Editing a minibinder against a Rodentibacter Sel1 repeat protein

Target, a Sel1 repeat family protein from Rodentibacter, or possibly one domain of it: MFGLFNKLFGSEENETKRTQKKIHDIVTSIENERKSKSKSRWDFDDVYRRATEEQEPTYKFLLGQIYYYGDGDIKPDYEKSIYWYTEAALSGDLPAMVHLGCFYREGDCGVEIDIEKAKYWFREAKKGGYNLNKDILEFISN

Starting binder, 92 residues in three helices: MDPELRFIVSSLEELQEDLRELLEKLMNASDEEVKKLVEGFLKKVKEAFENFIIYLKRNRESPEIVKKAIELYREVREFMIEEIEEILEERN

Predicted structure:
Amino acid sequence: MFGLFNKLFGSEENETKRTQKKIHDIVTSIENERKSKSKSRWDFDDVYRRATEEQEPTYKFLLGQIYYYGDGDIKPDYEKSIYWYTEAALSGDLPAMVHLGCFYREGDCGVEIDIEKAKYWFREAKKGGYNLNKDILEFISN
Amino acid sequence: MDPELRFIVSSLEELQEDLRELLEKLMNASDEEVKKLVEGFLKKVKEAFENFIIYLKRNRESPEIVKKAIELYREVREFMIEEIEEILEERN
Repeated sequence: MFGLFNKLFGSEENETKRTQKKIHDIVTSIENERKSKSKSRWDFDDVYRRATEEQEPTYKFLLGQIYYYGDGDIKPDYEKSIYWYTEAALSGDLPAMVHLGCFYREGDCGVEIDIEKAKYWFREAKKGGYNLNKDILEFISN
Repeated sequence: MDPELRFIVSSLEELQEDLRELLEKLMNASDEEVKKLVEGFLKKVKEAFENFIIYLKRNRESPEIVKKAIELYREVREFMIEEIEEILEERN
């Protein structure tokens, strides 16, 4: 009895830990590359044009990211970041909805905590097909 | 860590528990149900990693980072298929 389950779950547990370590290493690499500020990652004028003149939701989201982290000579500006994430979310950008949900849940990006706004944006992301994790699904189940 | 990356990581980590739940279902599933359950699960694995890769490309992460994510997907999928095949053979 223990032999089959121990063999199967023991192997799964070892592979789970290896997978989690590899995910962590990738995340660390991402964070290290983002901390390098010697060069901009984005063509700001192009992103701005596509967001404003062509109204592309993905580029509205990118403006939100640029103002959240900064990019080259563009300094972080949380008021502009929230504005552009909100414009992206209103245009249907699911990643922007998830960002807003987290910001209002945690009081990040210069906003006050607003649990009902957090739930609203997570529910909109779910309606749009974003795969929310189990923690957030429980959070919005009220 | 940015909120979207945090959710992507959590979704990838949830796949391990999802596999455990699937293997338990397969122990008692009819042959007709096995195909549906396995296909649905592998689709979920693929979609979770596709979201990760899309995220990395959209944020212009280096090609090396994107390659690591693709390799991780292949390794995780192969392992999960092996676990599924092993349980199906053992229940016979």

The site is mostly helical. It includes the target's long N-terminal helix, roughly L4 to R34, the nearby R41 and W42, and a surface running from F61 and Y69 past P95 and H99 to Y130–I136. All structures and effects described here are a model's predictions and have not been verified by experiment. Every edit is made to the binder, on the running best, which is initially the starting sequence.

1. Binder D2, in the opening loop, forms a salt bridge with target R34 and rests against Y69. Q16, in helix 1, hydrogen-bonds to target T16. With D2E and Q16T, does the binder hold the target any differently? Result: Not really; the predicted hold is about the same, and the start remains the running best. E2 trades the salt bridge for a hydrogen bond to target H99 and contact with Y68, while the new threonine touches target T16 without bonding. Gains and losses may cancel.

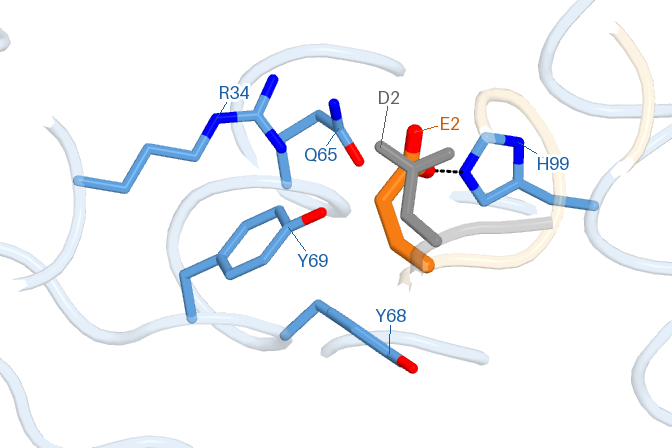
D2E with target R34, Y68, Y69 and H99; in the close-ups, the old side chain is gray, the new one orange and the target's residues blue. In every panel, a dashed line is a polar contact in that particular model; the description keeps to bonds found in a majority of the models.

2. Binder E61, in the loop after helix 2, touches target I30 and pairs with R34 and R41, but lies near the like-charged E33. K68, in helix 3, leans on target I26. Would you expect E61I and K68R to destabilise the complex? Result: No, predicted stability stays about the same, and neither edit is kept. I61 retains only the I30 contact, and R68 adds a hydrogen bond to target S29. Relief from repulsion may offset the lost salt bridges.

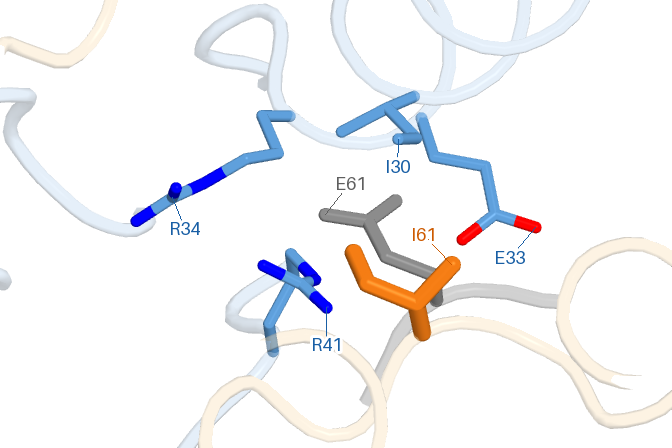
E61I with target I30, E33, R34 and R41.

3. Binder D2 pairs with target R34, and R6, in helix 1, with E106. In helix 3, F79 lies against target E12 and E15, and E90 against L4. Is the variant with D2W, R6W, F79L and E90D worth pursuing? Result: No, it is predicted to bind worse. W2 touches target R34 and hydrogen-bonds to Y69, but W6 only grazes R105 and D135. L79 loses target E12, while D90 keeps L4. Removing both salt bridges is a plausible cost, though no edit is isolated.

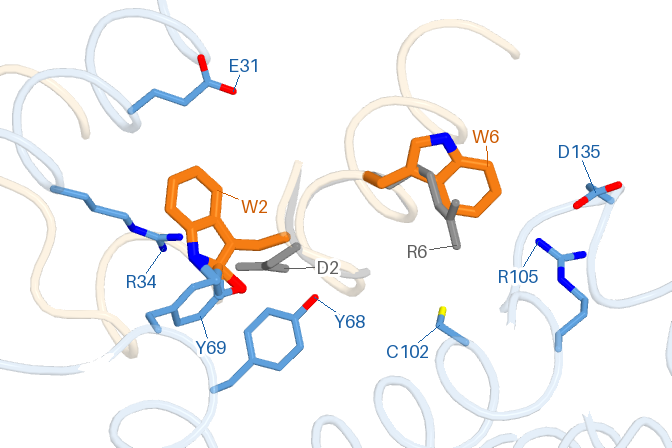
D2W and R6W with target R34, Y69, R105 and D135.

4. Binder E4, in helix 1, sits against target P95 and H99, and K68 against I26. Do E4D and K68F change the hold? Result: Yes, the modelled hold weakens. The shorter D4 no longer reaches target P95. F68 adds contact with target K22, but nearby binder S62 and I65 both lose E33. Reduced reach or a disturbed start to helix 3 could be responsible.

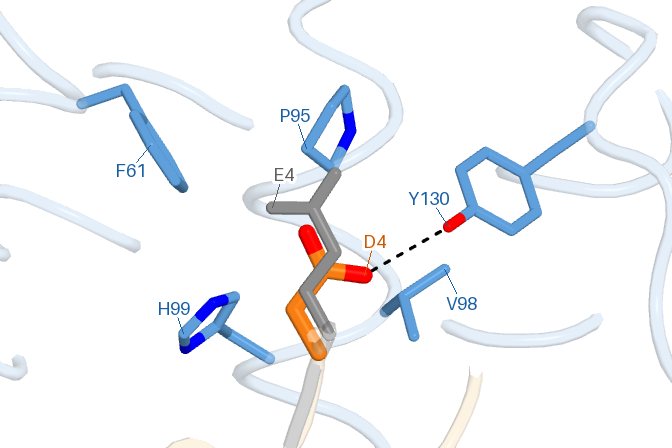
E4D with target P95, H99 and Y130.

5. Binder R6 pairs with target E106, and E61 with R34 and R41. Would you expect R6V and E61R to destabilise the complex? Result: Yes, it is likely destabilised greatly. No reliable arrangement emerges, so new contacts cannot be described. Valine cannot form a salt bridge, and R61 would bring positive charge toward the target's arginines; either could contribute.

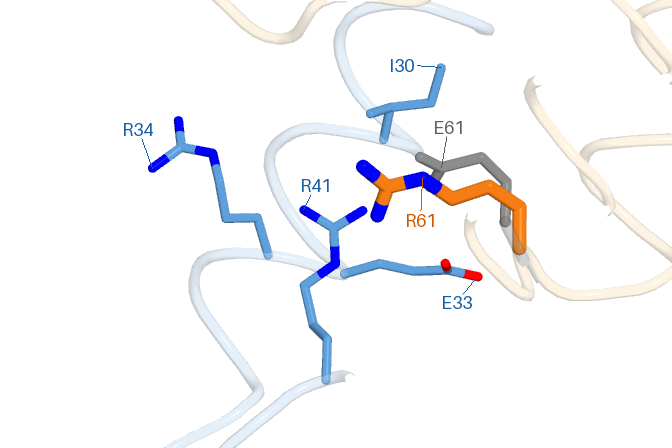
E61R with target I30, E33, R34 and R41.

6. Binder L19, in helix 1, only brushes target E12, and N51, in helix 2, hardly reaches N131. Are L19R and N51Q worth pursuing? Result: Yes, predicted binding improves, and this design becomes the running best. R19 hydrogen-bonds to target T16 and the backbone of E12. Q51 settles against target Y130 and N131, bonding to the latter's backbone. Both longer polar side chains seem to bridge gaps, and the credit cannot be divided.

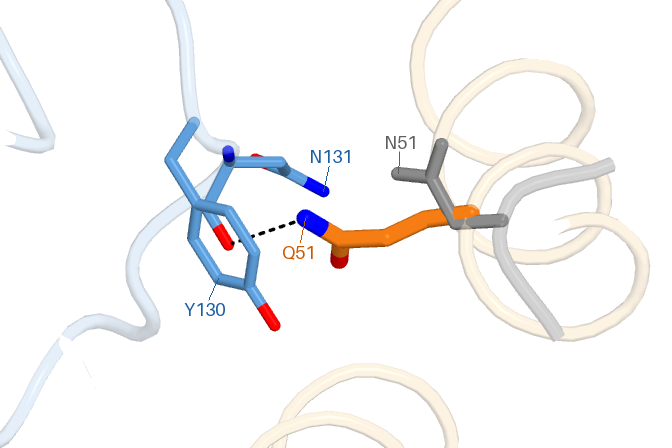
N51Q with target Y130 and N131.

7. In helix 1, binder F7 nestles among target V98, C102, F122, L132 and I136, while R20 touches F9 and pairs with E12. If we swap in F7N and R20L, does the hold change? Result: Yes, it is predicted to strengthen, giving a new running best. N7 gives up much of the hydrophobic contact but hydrogen-bonds to the backbone of target N131 and N133. L20 still touches target F9 and E12, without the salt bridge. A small amide may suit this loop's backbone better than a ring does, although the edits are not separated.

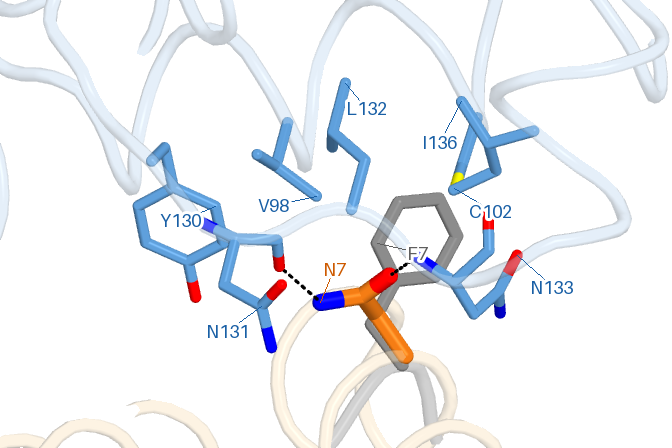
F7N with target V98, C102, N131, L132, N133 and I136.

8. Binder L5, in helix 1, skims target V27 and I30, and E90 touches L4. Would you expect L5R and E90Y to destabilise the complex? Result: Yes, it is likely less stable. R5 pairs with target E31 but approaches the positive R34, which loses its bonds to binder D2 and Y55. Y90 adds a hydrogen bond to the backbone of target M1. The disruption around R34 may outweigh these additions.

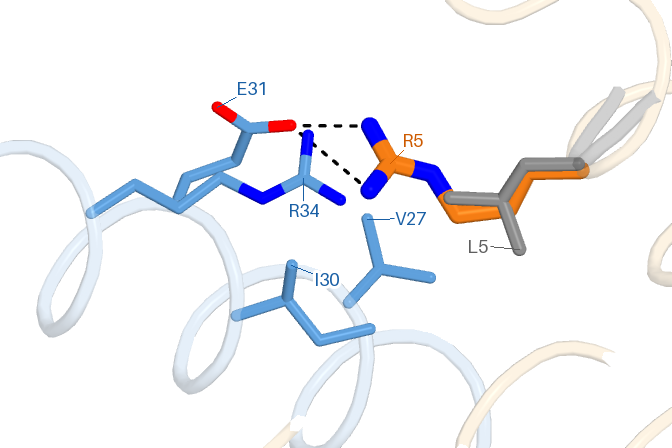
L5R with target V27, I30, E31 and R34.

9. Binder E4 now hydrogen-bonds to target Y130, which I8, also in helix 1, just brushes. N59, in helix 2, bonds to target R41 and Q65, and E83, in helix 3, touches L8. Is the combination E4M, I8H, N59H and E83L worth pursuing? Result: No, computed binding is worse. M4 spreads over target P95, V98, H99 and Y130, while H8 takes over the Y130 hydrogen bond. H59 exchanges target R41 for R34, and L83 keeps L8. Binder N7 loses contact with target N133 and I136, so the bulkier neighbours may unseat it.

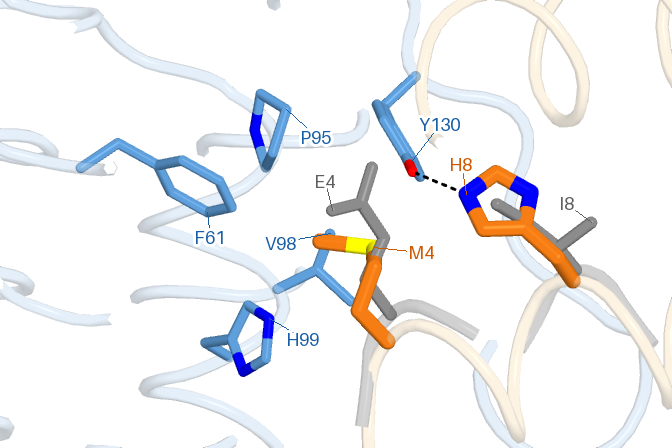
E4M and I8H with target P95, V98, H99 and Y130.

10. Binder E24, in helix 1, scarcely meets target F9, and L72, in helix 3, rests on K22. Do E24V and L72Y alter the hold? Result: Yes, the predicted hold weakens. V24 finds no consistent partner, while Y72 covers target T19, K22, I23 and I26. In helix 1, binder S10 loses its bond to target N133, and Q16 switches from target T16 to T19. The larger ring may nudge that helix out of position.

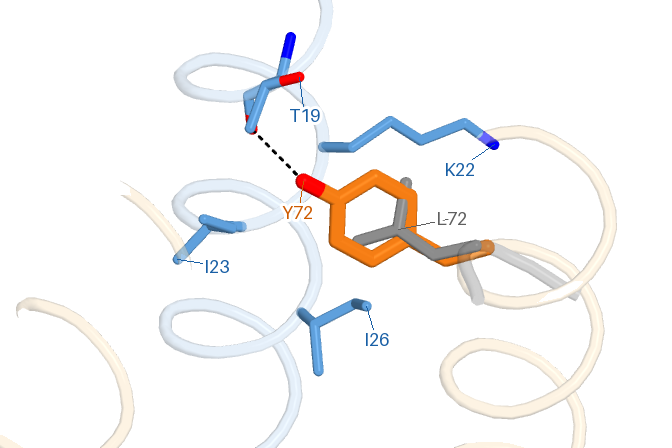
L72Y with target T19, K22, I23 and I26.

11. Binder P3, at the start of helix 1, fits against target H99, C102 and F103, and E83 touches L8. Would you expect P3N and E83G to destabilise the complex? Result: Yes, the predicted loss of stability is large. N3 retains only target C102, G83 hardly reaches L8, and binder D2 and S10 lose hydrogen bonds. Proline's compact nonpolar ring probably suits its patch, and glycine may also loosen helix 3.

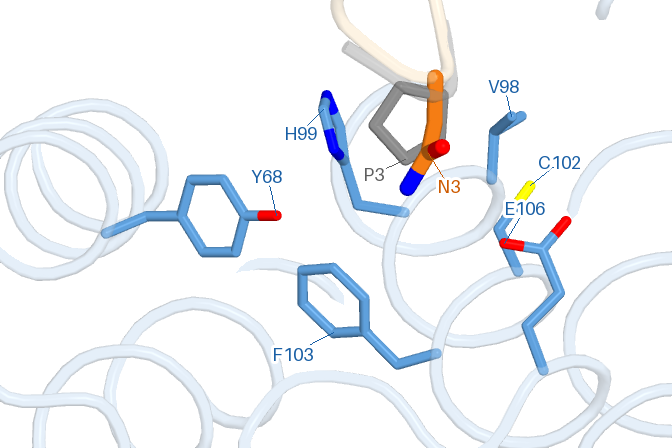
P3N with target H99, C102 and F103.

12. Binder E61 still sits among target I30, E33, R34 and R41, while I87, in helix 3, touches L8. Are E61F and I87V worth pursuing? Result: Yes, the pair is predicted to bind better and becomes the running best. F61 lies against all of those neighbours, binder S62 gains a backbone hydrogen bond to target E33, and V87 only grazes target L4 and L8. An uncharged ring plausibly avoids repulsion and covers more surface than isoleucine did, though I87V may contribute too.

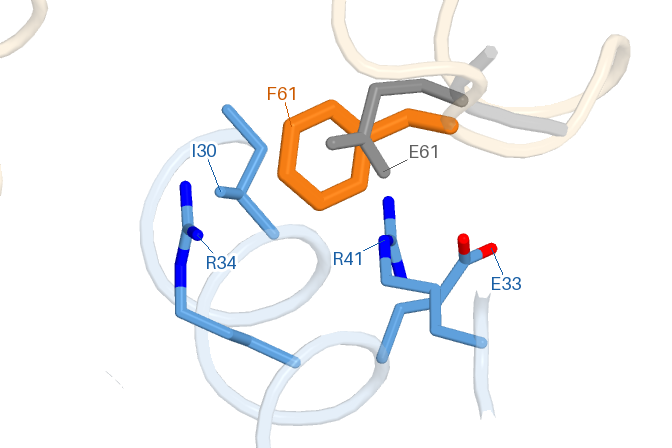
E61F with target I30, E33, R34 and R41.

13. Binder E14, in helix 1, touches target N133 and hydrogen-bonds to the backbone of K134. L20 now only skims target E12. With E14L and L20Y, is the hold any different? Result: Yes, it is predicted to weaken. Y20 reaches target F9 and E12. L14 touches target K134 without bonding, and binder E17 and D18 lose their salt bridges to that lysine. Breaking up this acidic cluster is the likelier cause.

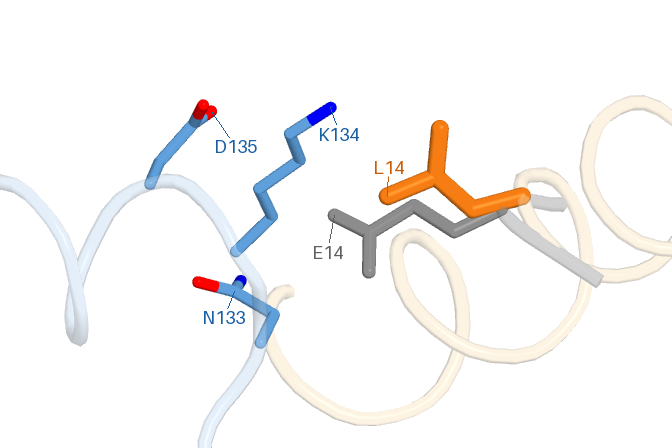
E14L with target N133, K134 and D135.

14. Binder E4 bonds to target Y130, and R58, in helix 2, pairs with D93 beside P95. In helix 3, A69 brushes target I26 and E83 touches L8. Would you expect E4A, R58E, A69R and E83G to destabilise the complex? Result: Yes, it is likely far less stable, and no dependable placement emerges. E58 would face the negative target D93, A4 and G83 remove contact surface, and R69 may be too bulky. These remain chemical guesses.

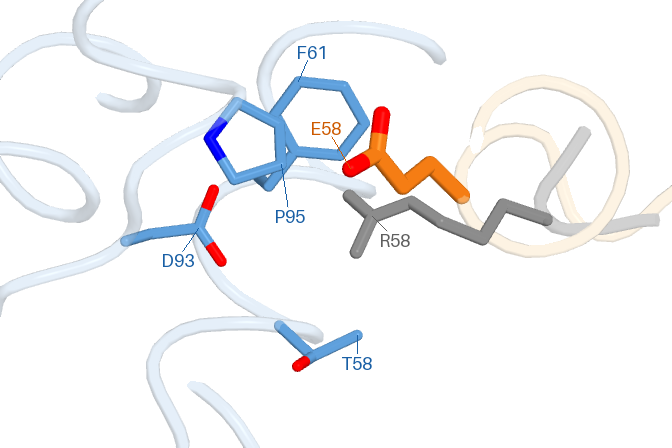
R58E with target T58, F61, D93 and P95.

15. Binder Q16 bonds to target T16, E17 in helix 1 pairs with K134, R58 pairs with D93, and A69 grazes I26. Is the variant with Q16L, E17V, R58Q and A69S worth pursuing? Result: No, predicted binding is far worse. The binder shifts, with Q58 moving to target Y130 and N131, and binder P3 and E4 slipping off H99 and P95 respectively. L16 touches target T16 and T19, V17 has no steady partner, and S69 stays marginal. The lost polar links may have fixed the binder's position.

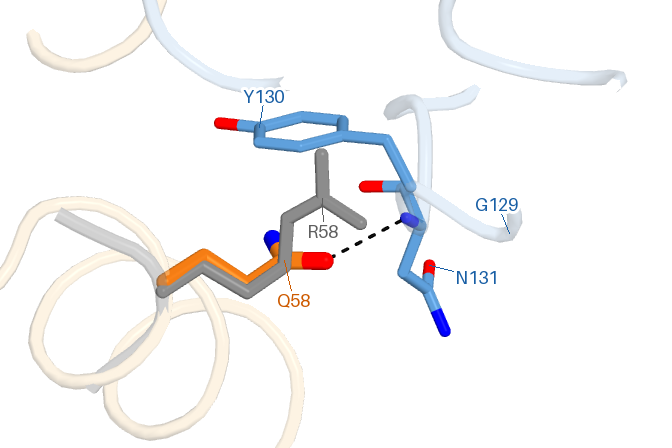
R58Q with target G129, Y130 and N131, the old binder laid onto the new pose.

16. In helix 1, binder S11 lightly contacts target N131–N133, and E14 bonds to K134. L56, in helix 2, touches target I30, and loop residue R60 touches W42. Do S11Q, E14L, L56E and R60L change the hold? Result: Yes, the modelled hold is much weaker. Q11 bonds to the backbone of target N131, but L14 hardly reaches K134, whose salt bridges to binder E17 and D18 vanish again. L60 keeps its partner, as does E56, which now puts a charge against nonpolar target I30. That mismatch may compound the losses at K134.

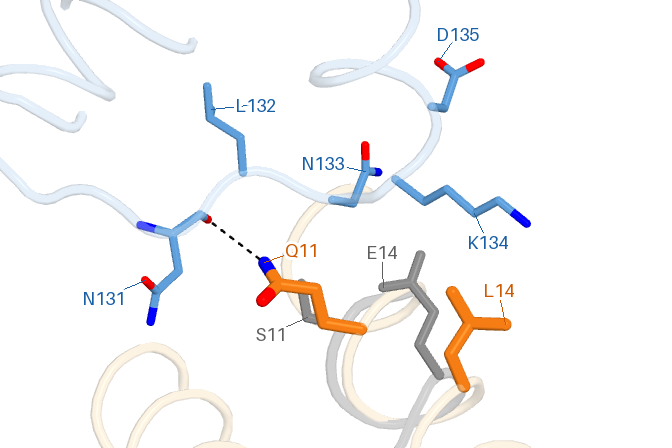
S11Q and E14L with target N131, N133 and K134.

17. Binder S11 lies beside target N131–N133, and E24 has no regular partner. Would you expect S11P and E24D to destabilise the complex? Result: Yes, a large destabilisation is predicted. P11 touches target N133 and D24 remains unengaged, while binder V9 loses target I23 and E14 loses its bond to K134. Proline lacks the backbone NH needed mid-helix and probably distorts helix 1.

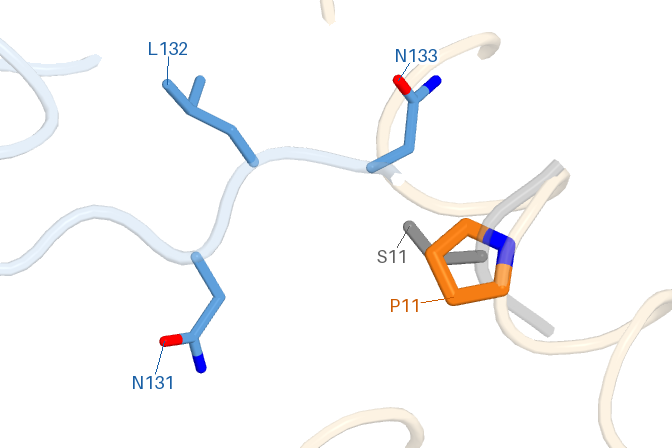
S11P with target N131, L132 and N133.

18. Binder L20 skims target E12, R60 touches W42, F79 touches E15, and E83 touches L8. Are L20R, R60G, F79T and E83F worth pursuing? Result: Yes, predicted binding improves, making this the running best. The restored R20 pairs with target E12 and touches F9. G60 largely lets go of target W42, T79 keeps E15, and F83 stretches across L8, S11, E12 and E15. The ring's broad coverage and the recovered salt bridge may outweigh losses at binder D2, Q16 and E17, though no edit is isolated.

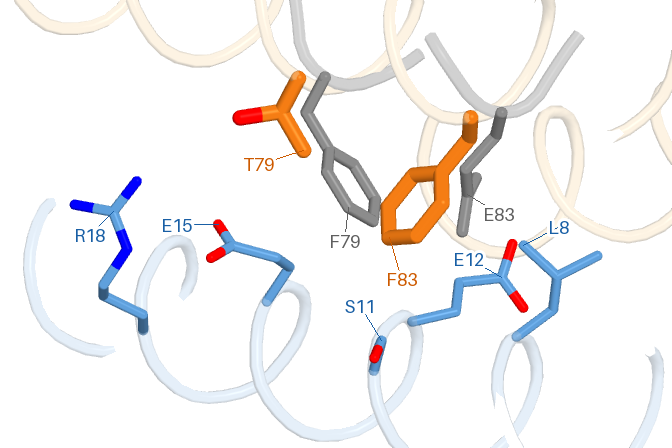
E83F and F79T with target L8, S11, E12, E15 and R18.

19. In helix 3, binder E75 pairs with target R18 and K22, and E90 touches L4. If we swap in E75D and E90L, does the hold change? Result: Not really; it is predicted to be about the same, so neither edit is kept. D75 preserves the salt bridges, though it lies near the negative target E15, and L90 still touches L4. Retaining the same partners probably explains the small effect.

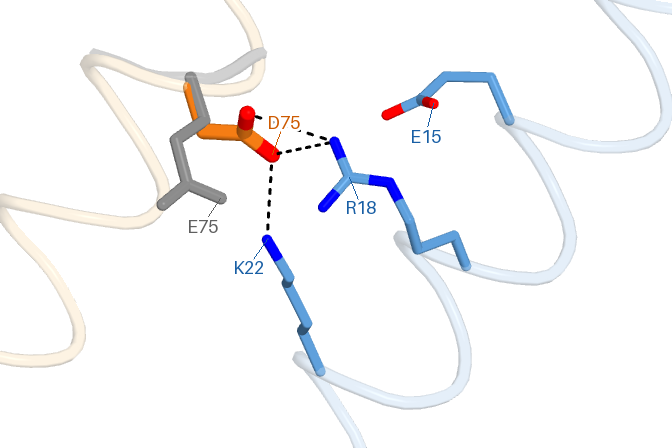
E75D with target E15, R18 and K22.

The best design overall is design 18, predicted to bind far better than the start through a confidently modelled interface. It carries F7N, L19R, N51Q, R60G, E61F, F79T, E83F and I87V, with position 20 returned to arginine.

Final binder: MDPELRNIVSSLEELQEDRRELLEKLMNASDEEVKKLVEGFLKKVKEAFEQFIIYLKRNGFSPEIVKKAIELYREVRETMIEFIEEVLEERN

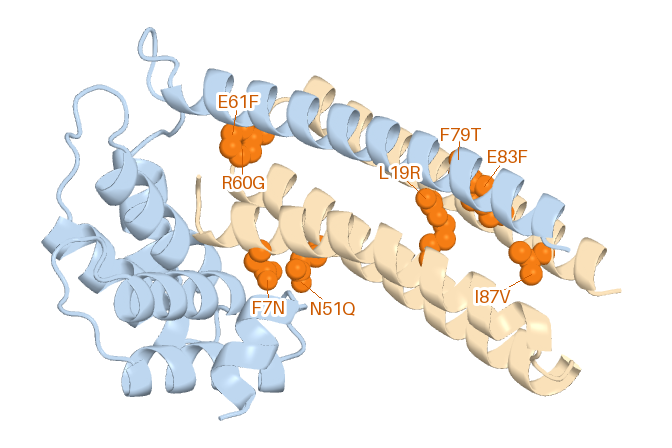
The whole final complex, with the target pale blue, the binder pale orange and the side chains that differ from the start as orange spheres.

What does this target want from a binder? Since edits always come in groups, each preference is an inference. Around the target's Y130–K134 stretch, the predictions favor polar side chains that can reach its backbone: binder N7, Q51 and E14, with D18 pairing with K134. Nearby, they favor a compact P3 against target H99 and C102, and a full-length E4 reaching P95 and Y130.

Along the target's N-terminal helix, the predictions favor aromatic rings at binder 61, between target I30, E33, R34 and R41, and at binder 83, across L8 to E15. Nonpolar binder F52, L56, I65 and L72 cover target I23, I26 and I30. The favored charges are complementary: binder R6 for target E106, R58 for D93, R19 and R20 for E12, and an acid at 75 for R18 and K22. Leucine at 20 also appears in an improved design, so that arginine seems less essential.

The predictions argue against proline in the middle of helix 1, glycine at 83, leucine at 14, an acid at 56 or 58, and added positive charge near target R34. Extra contact is no guarantee either: tyrosine at 72 and methionine at 4 touch more of the target, yet belong to designs with weaker predicted binding, in which established contacts are lost.